A helix that mixes leucines with polar and charged residues, set beside a strand, poses a double problem: a binder must cover greasy surface without leaving buried polar groups unpaired. A nanobody faced such a site on a nucleotidyltransferase from Candidatus Mancarchaeum acidiphilum. All structures were modelled, and effects on binding were predicted from those models rather than measured.

Target sequence: MNTKVYIDDKLAEKWKELAMKRFGYGRGSISKAAEEALSMWVEKEQIVTTAFEKLKEAAIGEKNILALLLFGSYARKEPYHDIDIAIVIESNADKLKVLSIIESSVPEEPRFDFSIFNDMPMNMKSRVLNECIVIYNRKDYDLKEVSSDIIIKWSDIKPIIDSALV

Starting nanobody, numbered sequentially: QVQLVESGGGSVQAGGSLRLSCAASGSISSFFQQGWYRQAPGKQRELVAAIFLHGGLKYADFVKGRFTISRDNAKNTVYLQMNSLKPEDTAVYYCKARPVSPGGPSGNAAYWGQGTQVTVSS

## Step 1: Positions 32, 53 and 109

With tyrosine in place of the binder's Phe32, phenylalanine in place of Leu53 and valine in place of Ala109, predicted affinity held about level, and the starting design remained the current lead. Phe32 had covered the target's Leu96, Leu99, Ser100 and Glu103, whereas tyrosine kept only Leu99 and Glu103. Position 53 traded packing on target Leu96 for a backbone hydrogen bond to Ser100, and Val109 made no steady contact. Gains and losses may have cancelled.

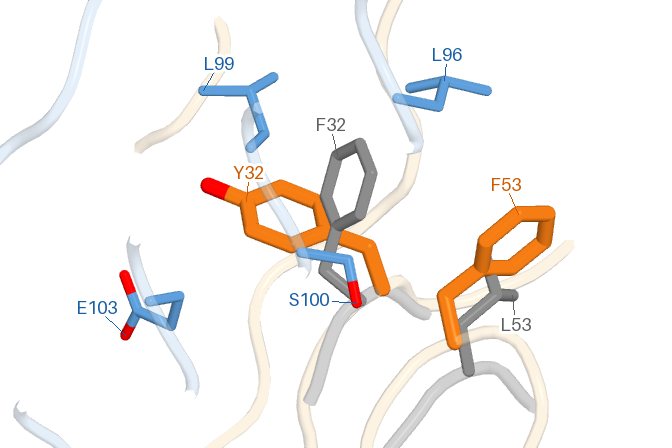
Tyr32 and Phe53 near target Leu96, Leu99, Ser100 and Glu103, with old side chains gray, new ones orange and target residues blue. In every panel, a dashed line is a polar contact in that particular model; the text counts only contacts that most of the models share.

## Step 2: Positions 32, 52 and 53

Isoleucine in place of Phe32, leucine in place of Phe52 and tyrosine in place of Leu53 sent predicted affinity sharply down. No reliable complex emerged. Two rings had been removed from the helix face, including Phe52 from the target's Ser104 and Pro107, and branched side chains may have covered it poorly.

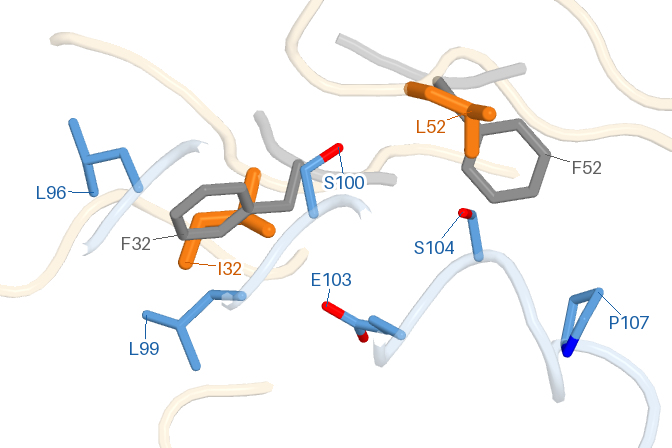
Ile32 and Leu52 with target Leu96, Leu99, Ser104 and Pro107.

## Step 3: Positions 54, 100 and 102

Aspartate in place of His54, leucine in place of Val100 and glycine in place of Pro102 caused a large fall in predicted affinity. The binder could not be placed with confidence. Only Val100 had made steady contact, with target Leu96, so the contacts left this result unexplained.

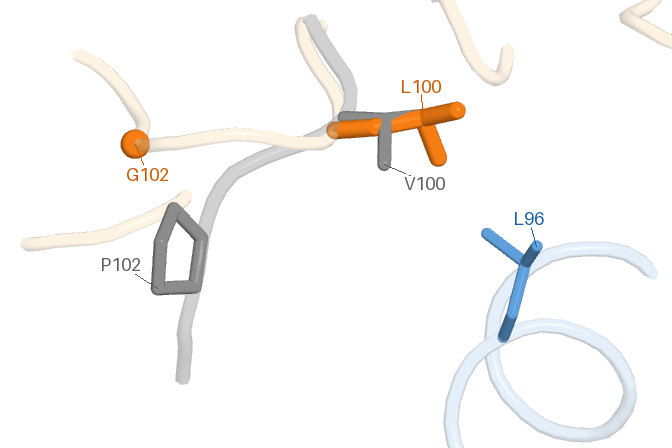
Leu100 and Gly102 overlaid on the earlier pose, with target Leu96.

## Step 4: Positions 32, 52 and 98

With glutamine in place of Phe32, threonine in place of Phe52 and threonine in place of Arg98, predicted affinity fell steeply and the pose became uncertain. Arg98 had formed a salt bridge with the target's Glu103 and a hydrogen bond to the backbone of its Phe112. Short, neutral threonine could hardly replace those, and both rings were lost as well.

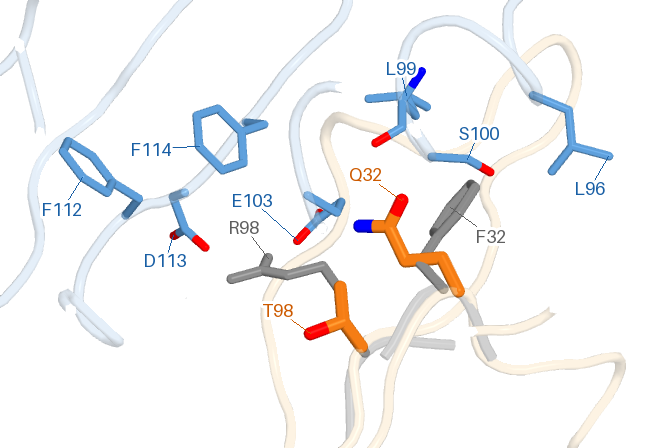
Gln32 and Thr98 overlaid on the earlier pose, near target Leu99, Glu103 and Phe112.

## Step 5: Positions 52, 100 and 107

Glutamine in place of Phe52, leucine in place of Val100 and serine in place of Gly107 lowered predicted affinity greatly, leaving no dependable model. Gly107 had hydrogen-bonded through its backbone to target Ser115. Disturbing that bond or losing the ring at 52 could have contributed.

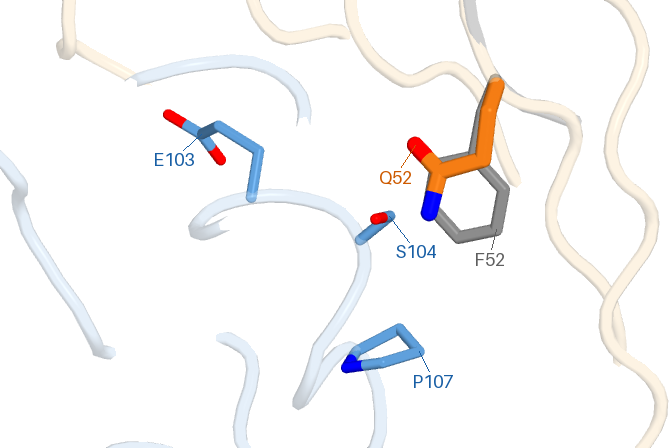
Gln52 overlaid on the earlier pose, beside target Glu103, Ser104 and Pro107.

## Step 6: Position 52

Methionine in place of Phe52 was enough alone to make predicted affinity fall sharply. The binder no longer settled into a clear position. Methionine is hydrophobic but flexible, which suggested that the surface at the target's Ser104 and Pro107 favored a broad, rigid ring.

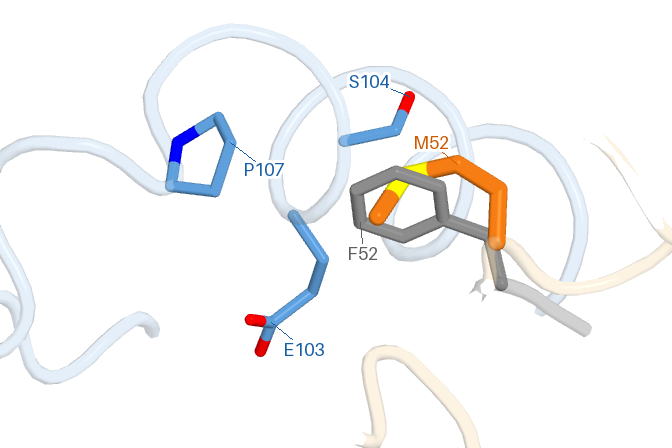
Met52 overlaid on the earlier pose, beside target Glu103, Ser104 and Pro107.

## Step 7: Positions 100, 105 and 106

Leucine in place of Val100, serine in place of Pro105 and alanine in place of Ser106 brought a steep drop in predicted affinity, with no trustworthy pose. Pro105 had rested against target Pro121, and Ser106 had made a backbone hydrogen bond to target Ser115. Losing proline's rigidity may have unsettled this stretch of CDR3.

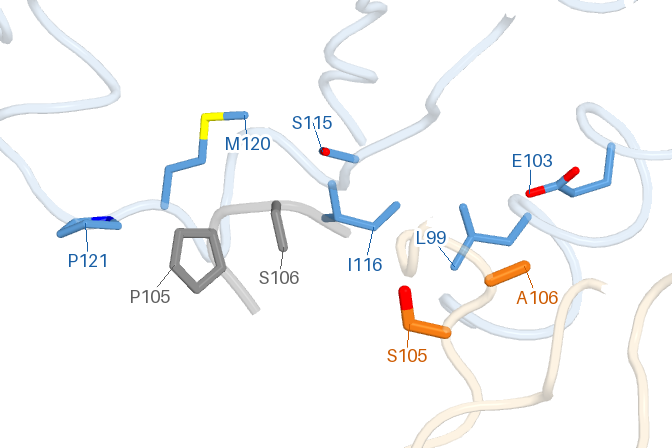
Ser105 and Ala106 overlaid on the earlier pose, near target Ser115 and Pro121.

## Step 8: Positions 52, 100 and 105

With histidine in place of Phe52, leucine in place of Val100 and isoleucine in place of Pro105, predicted affinity fell far below the current lead's. The docking was unresolved. Histidine offered a smaller, more polar ring to target Ser104 and Pro107, while isoleucine lacked proline's backbone constraint. Either could have mattered.

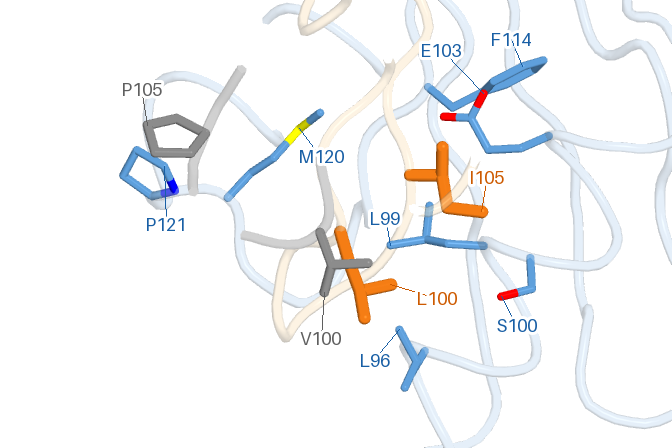
Ile105 and Leu100 overlaid on the earlier pose, near target Leu96 and Pro121.

## Step 9: Positions 58, 98 and 105

Methionine in place of Lys58, tyrosine in place of Arg98 and methionine in place of Pro105 cut predicted affinity heavily. No convincing complex formed. Lys58 had sat near the target's like-charged Lys54, but had also paired with its Glu108. Giving up that salt bridge, the one to target Glu103 and the proline probably outweighed any relief from repulsion.

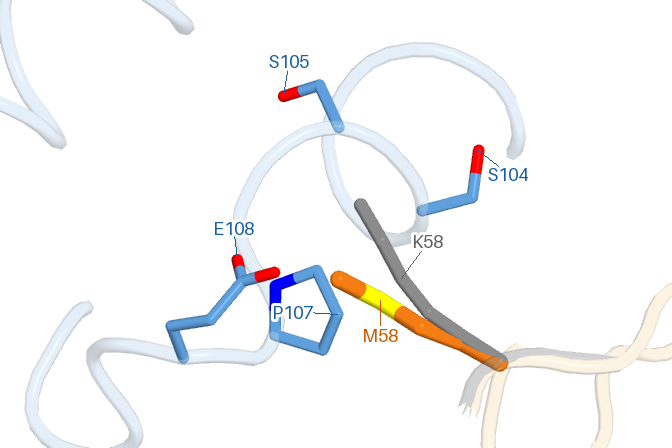
Met58 overlaid on the earlier pose, near target Ser104, Pro107 and Glu108.

## Step 10: Position 108

Threonine in place of Asn108 raised predicted affinity, and this variant became the current lead. Asparagine had only grazed the target. Threonine packed against target Glu103 and hydrogen-bonded to it, while its backbone bonded to that of target Phe114. Its branched side chain favors an extended backbone, which plausibly suited pairing with the strand.

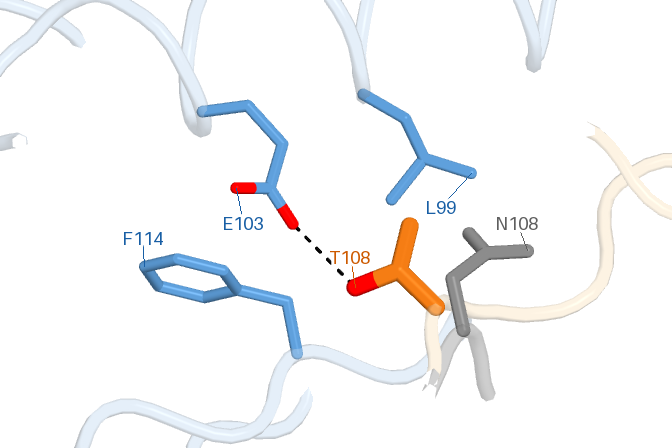
Thr108 with target Leu99, Glu103 and Phe114.

## Step 11: Positions 52, 56 and 107

With tyrosine in place of Phe52, alanine in place of Gly56 and arginine in place of Gly107, predicted affinity rose, and all three were carried forward. The pose shifted. Tyr52 lay across the target's Ser100, Glu103 and Ser104, a polar patch suited to a hydroxyl-bearing ring, while Ala56 brushed the two serines. Where Gly107 had by then made only glancing contact, arginine formed salt bridges with target Asp82 and Asp113, despite the nearby positive Arg111. The binder's framework lost its contacts with target Pro107 and Pro110. No single substitution could be credited.

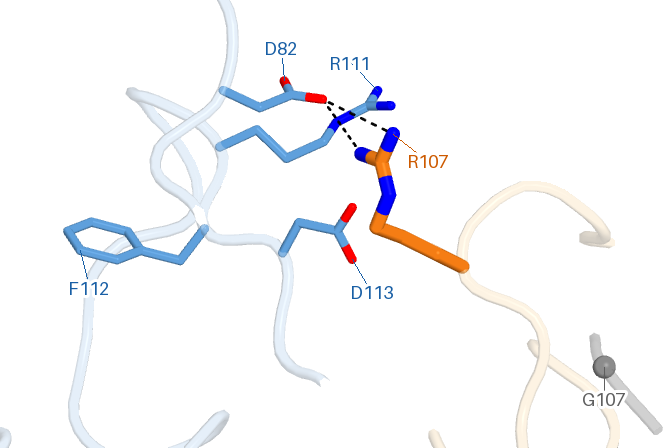
Arg107 with target Asp82, Arg111 and Asp113, the old binder overlaid on the new pose.

## Step 12: Positions 34, 106 and 109

Threonine in place of Gln34, alanine in place of Ser106 and isoleucine in place of Ala109 lowered predicted affinity. None of these positions touched the target steadily before or after. The binder's Arg107 lost its salt bridge to target Asp113, however, suggesting an indirect effect on the loop.

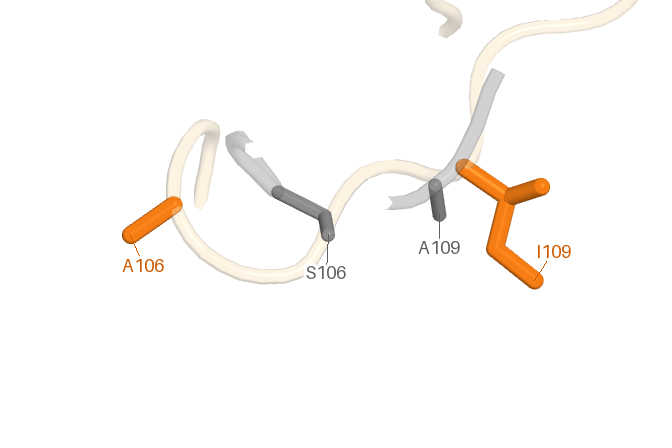
Ala106 and Ile109, with no target residue close enough to be drawn.

## Step 13: Positions 52, 98 and 107

Histidine in place of Tyr52, tyrosine in place of Arg98 and tyrosine in place of Arg107 drove predicted affinity far down. The model gave no secure placement. Neutral tyrosines could not sustain the salt bridges to target Glu103, Asp82 and Asp113, and the ring at 52 had shrunk too.

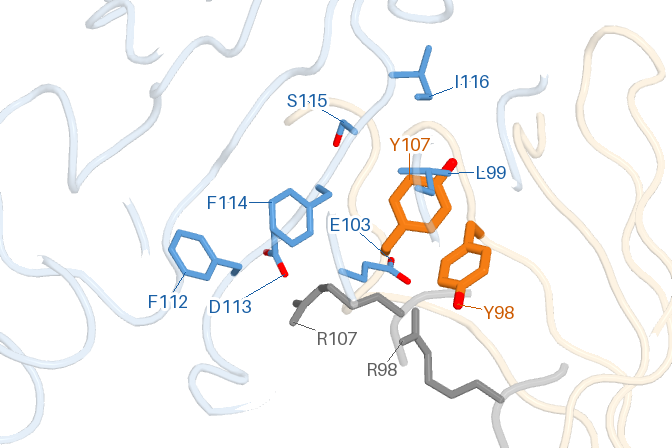
Tyr107 and Tyr98 near target Glu103, Asp113 and Phe114.

## Step 14: Positions 52, 56 and 98

With histidine in place of Tyr52, tyrosine in place of Ala56 and phenylalanine in place of Arg98, predicted affinity fell sharply and the binding mode was undefined. Keeping Arg107 was not enough. Target Glu103 lost its arginine partner, and a bulky residue at 56 may have crowded target Ser100 and Ser104.

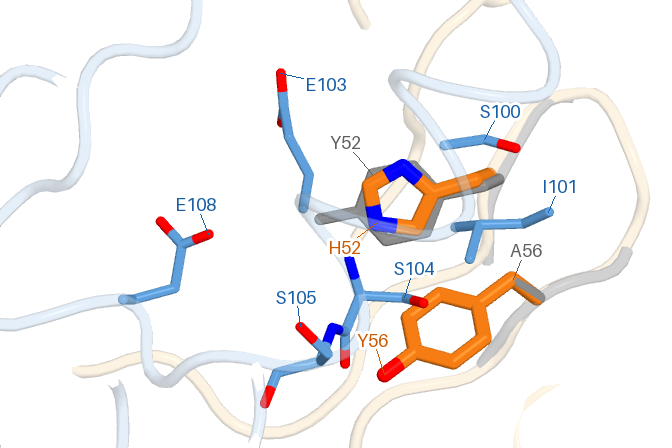
His52 and Tyr56 overlaid on the earlier pose, near target Ser100, Glu103 and Ser104.

## Step 15: Positions 52, 100 and 107

Phenylalanine in place of Tyr52, leucine in place of Val100 and glycine in place of Arg107 produced a large fall in predicted affinity. The pose moved, restoring framework contacts with target Pro107 and Pro110. Leu100 packed on target Leu96, but Phe52 covered only Ser104 and glycine forfeited both aspartate salt bridges. This supported the value of Tyr52 and Arg107 without separating them.

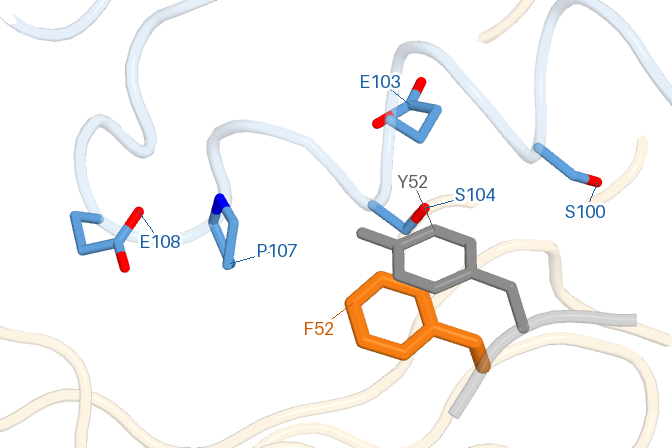
Phe52 with target Ser100, Glu103, Ser104 and Pro107.

## Step 16: Positions 99, 100 and 106

Glycine in place of Pro99, leucine in place of Val100 and alanine in place of Ser106 lifted predicted affinity, and all three were kept. In a shifted pose, Leu100 packed on the target's Lys95 and Leu96, where valine had only skimmed Leu96. Ala106, at a position previously out of contact, bonded backbone to backbone with target Ile116 and nestled against Ile116, Asp119 and Met120. The binder's Leu53 and His54 gained hydrogen bonds to target Ser100.

Leu100 and Ala106 had both appeared in variants with lower predicted affinity, so context evidently mattered. Gly99 made no steady contact, but may have freed the loop to settle.

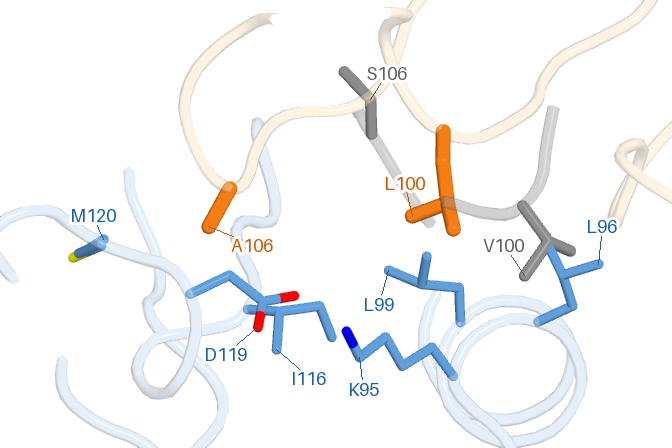
Ala106 and Leu100 with target Lys95, Leu96, Ile116 and Met120, the old binder overlaid on the new pose.

## What the predictions favored

The design from step 16 was the best overall, with a confidently modelled interface and predicted affinity far above the start. It carried Tyr52, Ala56, Gly99, Leu100, Ala106, Arg107 and Thr108.

Final sequence: QVQLVESGGGSVQAGGSLRLSCAASGSISSFFQQGWYRQAPGKQRELVAAIYLHGALKYADFVKGRFTISRDNAKNTVYLQMNSLKPEDTAVYYCKARGLSPGGPARTAAYWGQGTQVTVSS

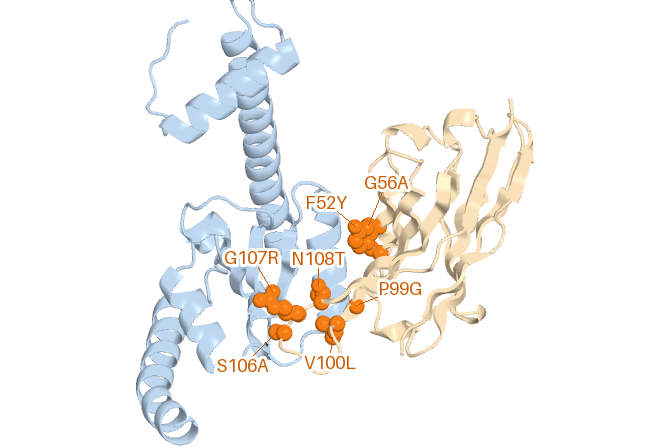
The final complex, with the target pale blue, the binder pale orange and side chains that differ from the start as orange spheres.

On the helix, the predictions favored hydrophobic cover for target Leu96 and Leu99, supplied by the binder's Phe32, Leu53, Leu100 and Thr108. They favored a six-membered aromatic ring at 52, the positive Arg98 opposite target Glu103, and hydrogen bonds from CDR2 to target Ser100. Lys58 ended up bonding to the backbone of target Ser104 and Val106.

Along the strand and beyond it, they favored Pro105 against target Pro121 and a small residue at 106 pairing with the backbone of target Ile116. Arg107 belonged to the favored combination, although its salt bridges were not among the final design's main contacts, nor were Thr108's earlier hydrogen bonds.

The clearest thing to avoid was losing the phenylalanine or tyrosine ring at 52. Replacing Arg98 or Pro105 also always accompanied a large predicted loss, though neither was tested alone.